User: How does a nanobody grip a site where greasy helical side chains lie among arginines, beside a glutamine-rich tail? The target is an HTH luxR-type domain-containing protein from Alphaproteobacteria.

Target sequence: MYRFDNEAVQLTARELDVLRFVAMGRSAKETAIELNIAPCTVERHVENVRLKTRTRNRAHMIAHVIREGLLQLQQ

Starting nanobody: QWQLVESGGGLVQAGGSLRLSCTASGFTVGEFIRGWYRQTAGNEREWVAFIIPGGLTIYADSVKGRFTISRDNAKNTVYLQMNSLKPEDTAVYYCAASNFLLNKKSWGQGTPVTVSS

Predicted complex (target, then binder):
């Protein structure tokens, strides 16, 4: 039986914006203020990233994003 | 100049403990993700543990329950307490500091840890 999971994880620009704040310890409310969006929109982006990365919870998601380099540190 | 200085590595018997320290200079530690990676010969660095500015700690499955990361903001220092050490923990341990909002990342020079059976 063939199972095909070769798609690269593709995060949207807005998901990356949210992740930069969340990974730095900002709350959904703090992130929402900084990005000028609703807190529920921040939470939706976080959940989308968790689902895309197939991670179990927020801590696992943050570790995965940092480990896999999905956030770019050096320009 | 942004610098990270590791200390505390060495030789220890299996089942033993070591405490690694990583002191930062040239930047304020409270706004950085601080953590530890390790590297064995011929392999990529693997992450071990992180603490983010809000205090959330994150551990690799291989060290969870045995290693504890902590910080002392007054000393600009992050610690890795390593208990119940195994030969598989033998590696060069690197501390790192990252800030995604400033696009900054720094590495220490590494401290070797050898766990003998």
């Amino acid at each position: 039986m063939y199972r095909f999971d070769n798609e690269a994880v593709q995060l949207t620009a807005r998901e990356l914006d949210v992740l930069r704040f969340v990974a730095m310890g900002r709350s959904a409310k703090e992130t929402a203020i900084e990005l000028n969006i609703a807190p529920c929109t921040v939470e939706r982006h976080v959940e989308n990233v968790r689902l895309k990365t197939r991670t179990r919870n927020r801590a696992h998601m943050i570790a995965h994003v940092i480990r896999e380099g999905l956030l770019q540190l050096q320009q | 100049q942004w610098q990270l200085v590791e200390s505390g590595g060495g030789l220890v018997q299996a089942g033993g403990s070591l405490r690694l320290s990583c002191t930062a200079s040239g930047f304020t530690v409270g706004e950085f993700i601080r953590g530890w990676y390790r590297q064995t010969a011929g392999n990529e660095r693997e992450w071990v543990a992180f603490i983010i500015p809000g205090g959330l700690t994150i551990y690799a499955d291989s060290v969870k329950g045995r290693f504890t990361i902590s910080r002392d903001n007054a000393k600009n220092t992050v610690y890795l307490q390593m208990n119940s050490l195994k030969p598989e923990d033998t590696a060069v341990y690197y501390c790192a500091a990252s800030n995604f909002l400033l696009n900054k990342k720094s590495w220490g020079q590494g401290t070797p840890v050898t766990v003998s059976s």

Advisor: It has to cover nonpolar surface while leaving polar groups with partners or water. In the starting model, CDR3 lies against target Arg20, Met24 and Leu73, while CDR2 meets the helix bearing Ala59 and Ile66. All structures and binding effects here are computed estimates, still to be confirmed by experiment. Numbering is sequential along each chain, not by an antibody scheme. Each variant is built on and compared with the reference, the best design so far.

User: Binder Pro53 touches target Met24, and binder Leu56 touches target Ala59. Would you estimate that P53S with L56R strengthens, weakens or preserves binding?

Advisor: Weakens, by this estimate. No reliable pose emerges. Both substitutions put polar groups where nonpolar contacts were, a plausible cost, but their effects can't be separated.

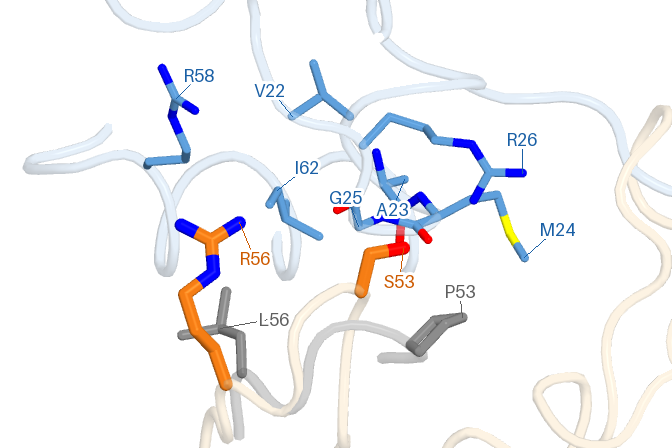
P53S and L56R overlaid on the reference pose near target Met24 and Ile62, with old side chains gray, new ones orange and target residues blue. Throughout, dashed lines are the polar contacts of just the one model drawn; the text counts only contacts that most of the models share.

User: Binder Asn99 also rests on target Met24. Rate N99I as a modification.

Advisor: Harmful, most likely. The model can't place this variant with confidence. Branched isoleucine may suit the loop's shape less well than asparagine.

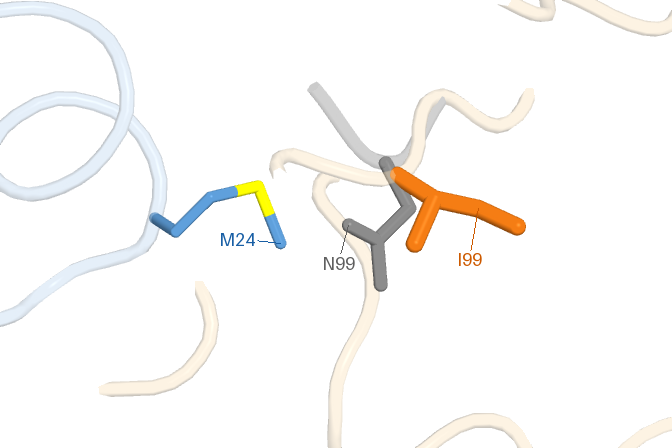
N99I overlaid on the reference pose beside target Met24.

User: Binder Ile58 contacts target Ile62 and Ala63. Is the I58L variant predicted to bind more strongly?

Advisor: No, it's predicted to bind about as well, so Ile58 stays. Leucine keeps both contacts, as seems reasonable for an isomer, though binder Phe100 loses target Ala23.

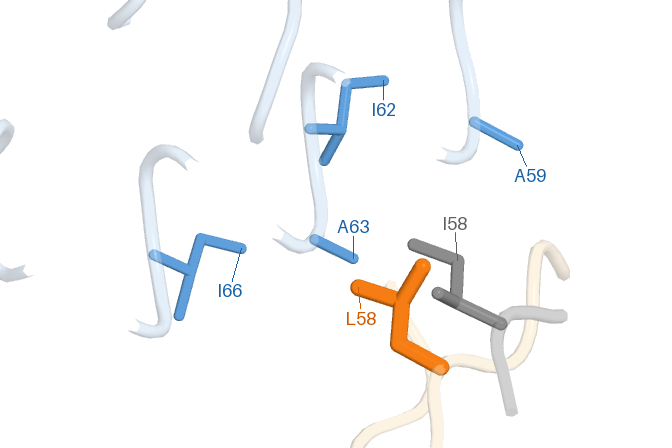
I58L beside target Ile62 and Ala63.

User: Binder Phe100 spans target Arg20, Ala23, Met24, Ile66, Leu71 and Leu73. How's binding affected by F100L?

Advisor: Positively, in the prediction, and this becomes the reference. Leucine gives up target Ala23 and Ile66, but binder Ile33 and Phe50 now reach target Leu73, and binder Tyr37 meets target Gln74. The smaller side chain may let the target's tail settle against the nanobody.

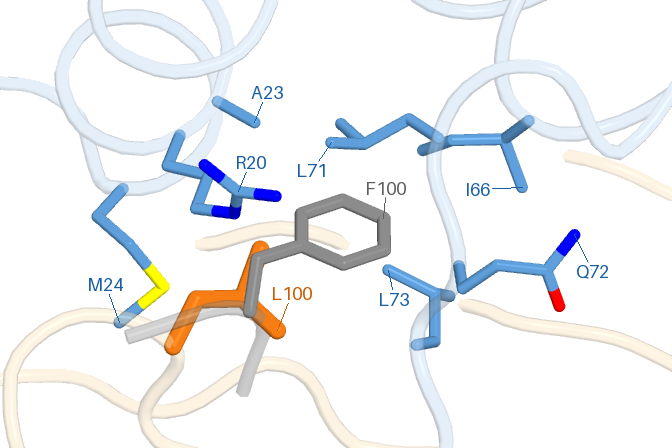
F100L among target Arg20, Met24, Leu71 and Leu73.

User: Binder Leu56 now touches target Ala59 and Ile62, and binder Leu100 touches target Arg20, Met24, Leu71 and Leu73. What's your estimate for L56T with L100R?

Advisor: Binding weakens greatly, by this estimate, with no dependable pose. Arginine would bring charge into a largely nonpolar patch near target Arg20, and threonine offers less nonpolar surface. Either could contribute.

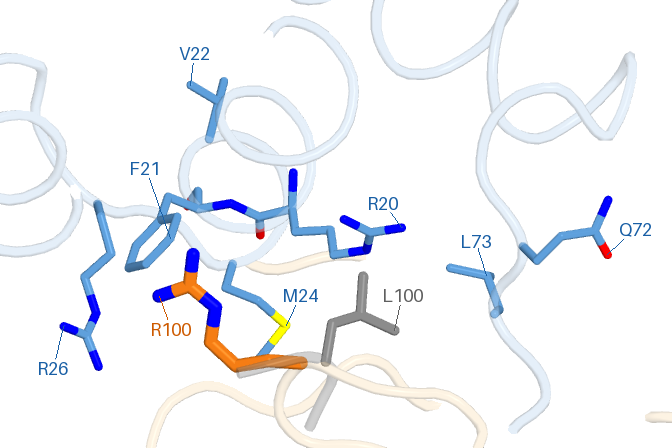
L100R overlaid on the reference pose near target Arg20, Met24 and Leu73.

User: Rate L56Y, replacing that same leucine over target Ala59 and Ile62.

Advisor: Harmful, the prediction says. Tyrosine keeps target Ala59 but trades Ile62 for Ala63, and binder Tyr37 loses target Gln74. The ring probably fits this helix less well than leucine.

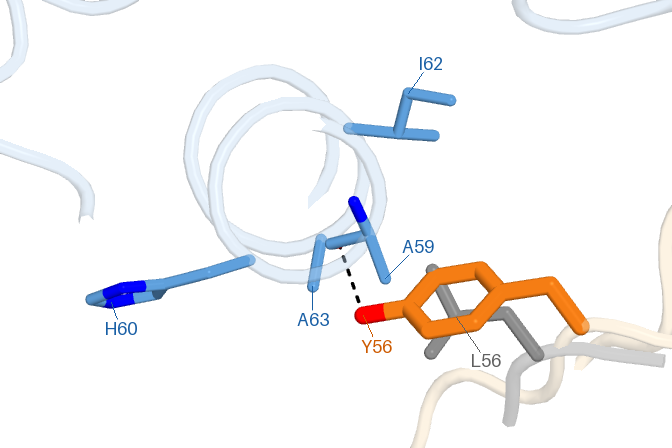
L56Y beside target Ala59, Ile62 and Ala63.

User: Binder Ile58 now lies on target Ala63 and Ile66, and binder Asn99 on target Met24. Is the I58M, N99R variant a stronger binder in the model?

Advisor: No, it's predicted to be far weaker. Its placement is uncertain, so contacts can't explain the drop or assign it to either substitution.

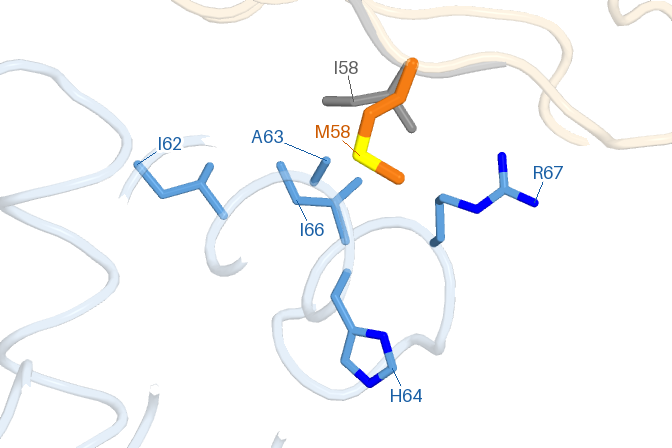
I58M overlaid on the reference pose near target Ala63 and Ile66.

User: How's binding affected by L56W, at the binder's contact with target Ala59 and Ile62?

Advisor: Negatively, as computed. There is no trustworthy pose, but alongside the tyrosine result, this suggests that large rings fit poorly here.

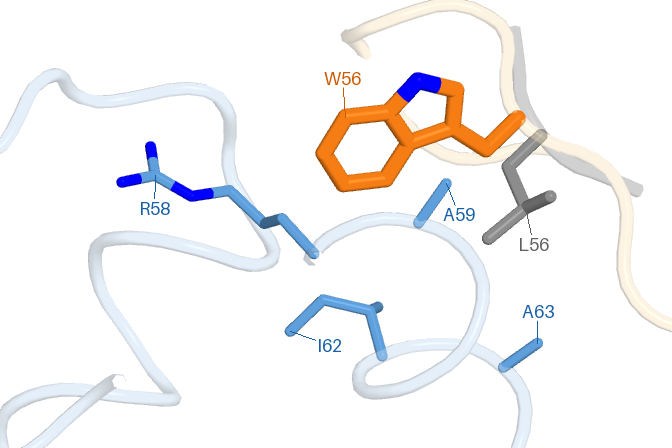
L56W near target Ala59 and Ile62.

User: Binder Ile52 only grazes target Ala23, Ile62 and Ile66. Do you expect I52L to strengthen, weaken or preserve binding?

Advisor: Strengthen, by this estimate, and it joins the reference. Leucine settles against target Ile66, perhaps because its branch lies farther from the backbone. Elsewhere, target Gln74 gains a contact with binder Ala96 and a hydrogen bond with the backbone of binder Ser106.

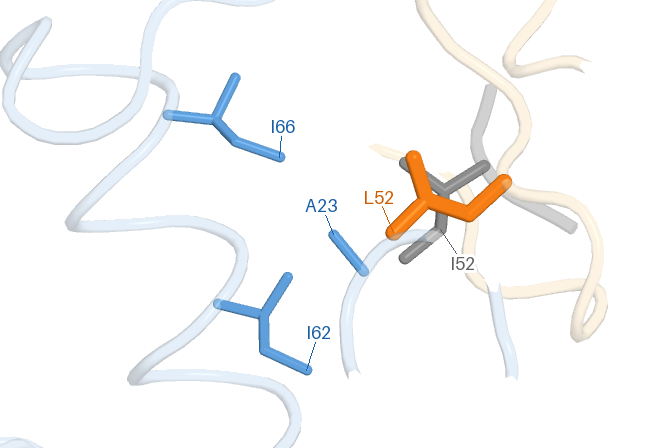
I52L beside target Ala23, Ile62 and Ile66.

User: Binder Ser98 hydrogen-bonds to the backbone of target Leu73. Rate S98L.

Advisor: Most likely harmful. Leucine touches target Leu73 but has no hydroxyl for that bond. Binder Ile33 loses target Leu73, and binder Ala96 and Ser106 lose their links to target Gln74, suggesting that serine helps position the tail.

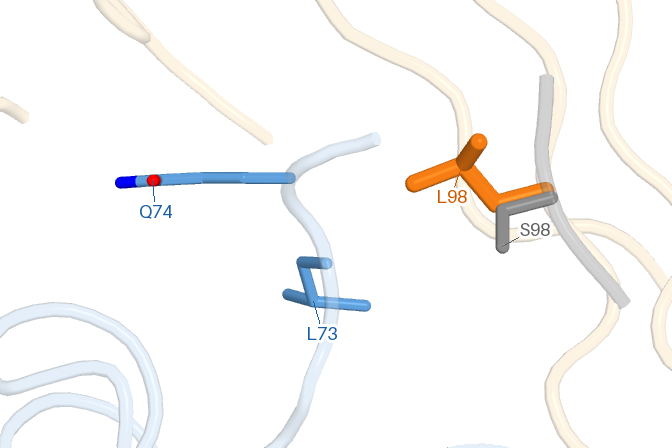
S98L beside target Leu73 and Gln74.

User: With Leu52 in the binder, its Leu56 still touches target Ala59 and Ile62. Is L56W predicted to be stronger in this setting?

Advisor: No, it's modelled as weaker. Tryptophan contacts target Arg58 and Ala59, leaving Ile62. The backbone hydrogen bonds from binder Tyr59 to target Arg67 and binder Ser106 to target Gln74 disappear, as does binder Ala96's contact. The bulk may shift the whole interface.

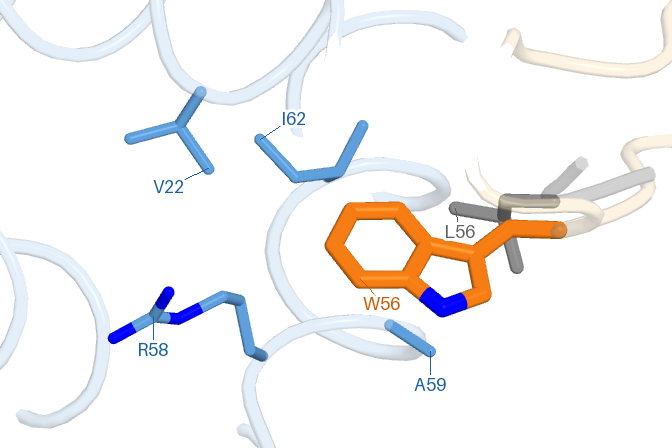
L56W beside target Arg58, Ala59 and Ile62.

User: Binder Ser106 bonds through its backbone to target Gln74. How's binding affected by S106H?

Advisor: It isn't, really, in the prediction, so serine stays. Histidine keeps the bond, presumably because it doesn't depend on the side chain.

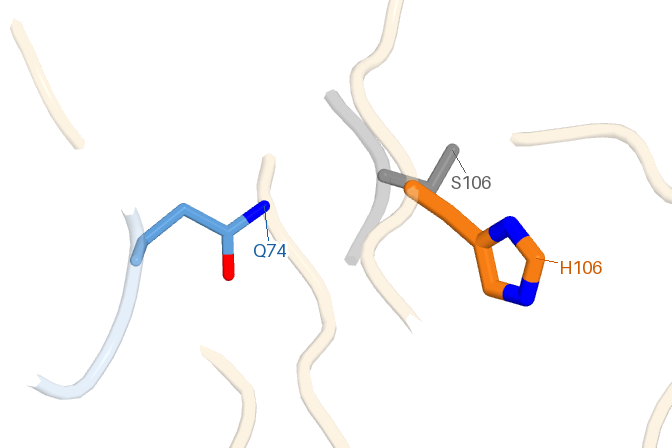
S106H beside target Gln74.

User: Binder Phe32 just brushes target Met24, while binder Leu100 contacts target Arg20, Met24 and Leu73. What's your best estimate for F32Y with L100F?

Advisor: Weaker binding, by this estimate. Binder Tyr32 remains peripheral. Phenylalanine adds target Ala23, Ile66, Leu71 and Gln72, and binder Asn103 and Lys105 gain tail contacts. However, binder Ile33 and Phe50 lose target Leu73, and binder Tyr37 loses target Gln74. That reversal points toward position 100, though this pair can't isolate it.

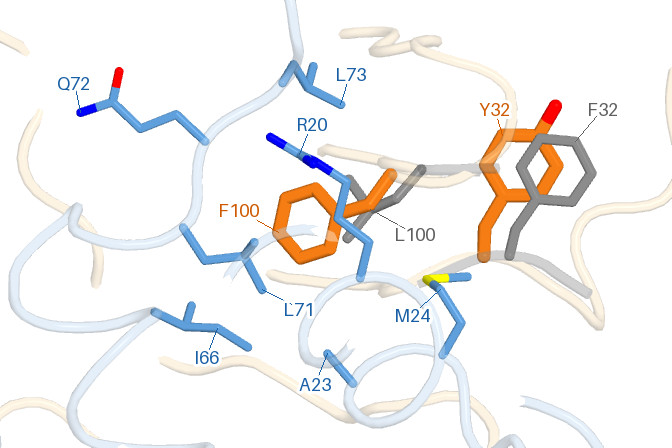
L100F and F32Y with target Arg20, Met24 and Leu73.

User: Binder Tyr59 bonds through its backbone to target Arg67, and binder Leu101 lies against target Arg20, Phe21, Met24 and Arg26. Rate Y59Q with L101W.

Advisor: Very harmful, most likely, and no convincing pose results. Tryptophan may overcrowd the leucine's niche, but a cost from glutamine can't be excluded.

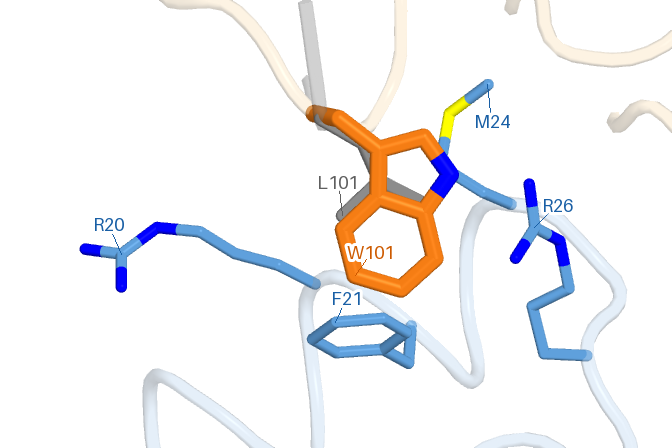
L101W overlaid on the reference pose among target Arg20, Phe21, Met24 and Arg26.

User: Binder Phe32 skims target Met24, and binder Lys105 touches target Gln74 and Gln75. Is the F32N, K105Q variant expected to bind more strongly?

Advisor: Yes, it's predicted to be stronger, and both substitutions carry forward. Binder Gln105 keeps those contacts and adds a hydrogen bond to the backbone of target Gln75, while binder Asn32 hardly meets the target. The new bond is a plausible reason, though neither substitution is tested alone.

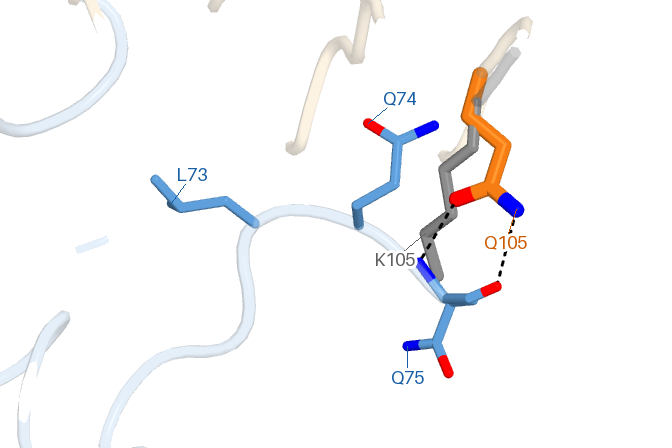
K105Q beside target Gln74 and Gln75.

User: Binder Phe50 bridges target Ile66 and Leu73. How's binding affected by F50M?

Advisor: Negatively, according to the model. Methionine keeps both partners, but binder Ile33, Ala96 and Gln105 lose packing against target Leu73, Gln74 and Gln75, respectively. The rigid ring may support the tail better than a flexible chain.

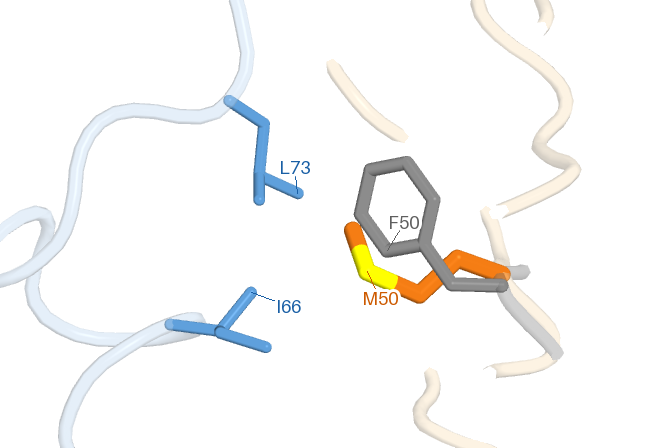
F50M beside target Ile66 and Leu73.

User: Binder Leu100 sits against target Arg20, Met24, Leu71 and Leu73. Would you estimate that L100F alone strengthens, weakens or preserves binding?

Advisor: Weakens it greatly, by this estimate. The ring adds target Ala23, Ile66 and Gln72, binder Asn103 bonds to the backbone of target Gln74, and binder Gln105 reaches target Leu73. Yet binder Ile33, Tyr37 and Phe50 again lose their packing against the tail. Phenylalanine touches more of the target, apparently at the expense of a better overall fit.

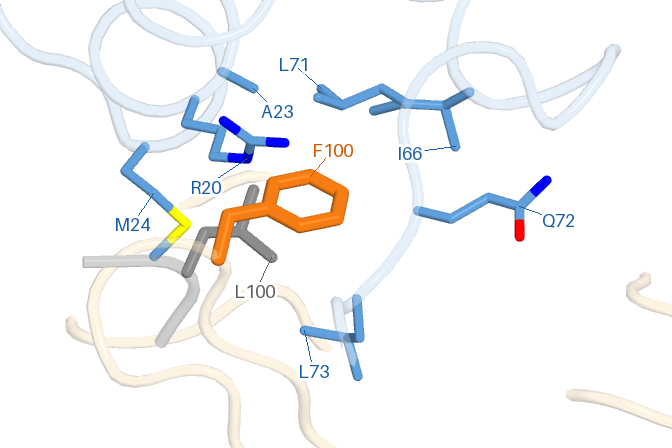
L100F among target Ala23, Met24, Ile66 and Leu73.

User: Rate Y59F, where the binder's backbone bonds to target Arg67.

Advisor: Neutral, most likely, so the reference keeps tyrosine. The backbone bond persists, and the hydroxyl seems dispensable.

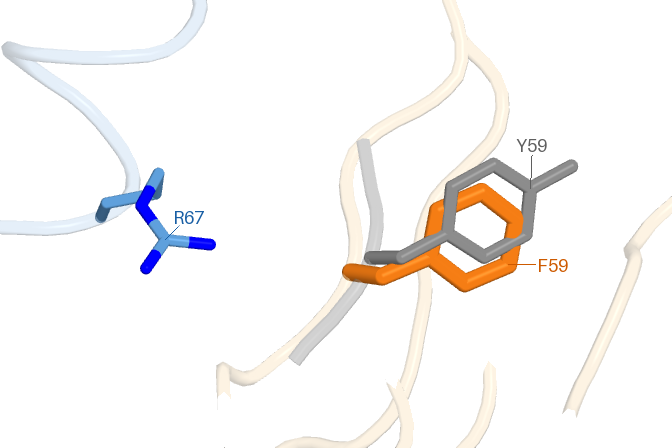
Y59F beside target Arg67.

User: Binder Arg34 and Gly54 make no consistent target contact. Is the R34M, G54L variant a stronger binder in the prediction?

Advisor: Yes, stronger as computed, and it becomes the reference. Binder Leu54 now touches target Gly25, while binder Met34 has no lasting contact. Binder Ala96 and Ser106 lose their links to target Gln74. Covering the target's glycine may outweigh that loss, although R34M could help indirectly.

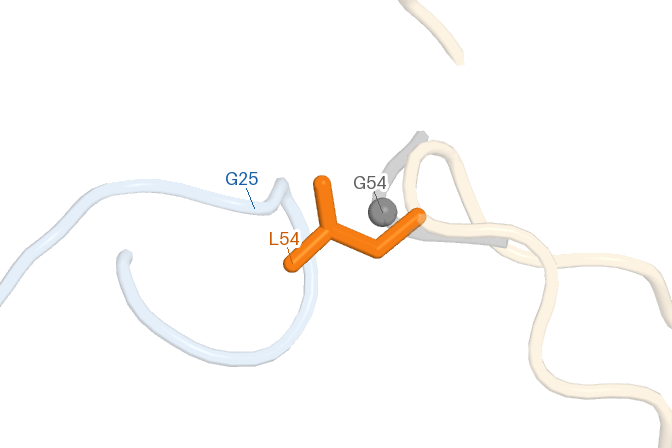
G54L beside target Gly25.

User: Which design ranks best overall?

Advisor: The one carrying F32N, R34M, I52L, G54L, F100L and K105Q. It is predicted to bind far better than the start, with a confidently modelled interface.

Its sequence: QWQLVESGGGLVQAGGSLRLSCTASGFTVGENIMGWYRQTAGNEREWVAFILPLGLTIYADSVKGRFTISRDNAKNTVYLQMNSLKPEDTAVYYCAASNLLLNKQSWGQGTPVTVSS

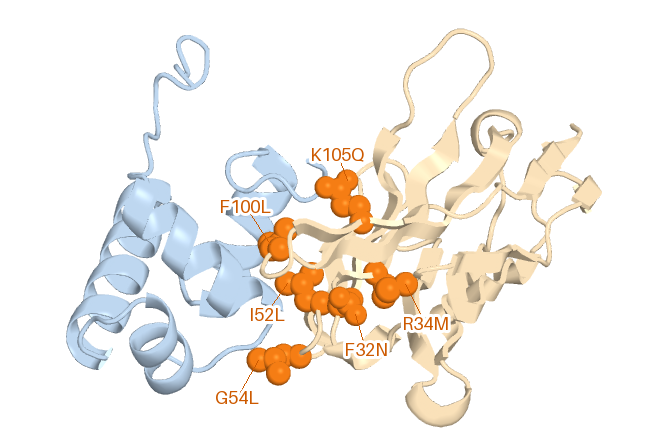
The final complex, with the target pale blue, the binder pale orange and side chains that differ from the start as orange spheres.

User: What does this target want from a binder?

Advisor: The predictions favor nonpolar side chains of fitting size over the helices. Binder Leu100 and Leu101 cover the patch around target Arg20 and Met24, with binder Ile33, Pro53 and Asn99 also meeting that methionine. Binder Leu52, Leu56 and Ile58 follow the target helix from Ala59 to Arg67, and leucine serves about as well at 58. Binder Trp47, the Tyr59 backbone and a salt bridge from Asp61 hold target Arg67.

For the target's tail, they favor an aromatic support at binder Phe50 and hydrogen-bonding partners at binder Tyr37, Ser98 and Gln105. The support for binder Gln105, like that for Leu54 against target Gly25, comes only from paired substitutions. Binder positions 59 and 106 tolerate phenylalanine and histidine, respectively.

The predictions argue against large rings at binder 56 and 100, methionine at 50, leucine at 98 and isoleucine at 99. Arginine at 56, 99 or 100 and tryptophan at 101 are also suspect, though each appears only alongside another substitution.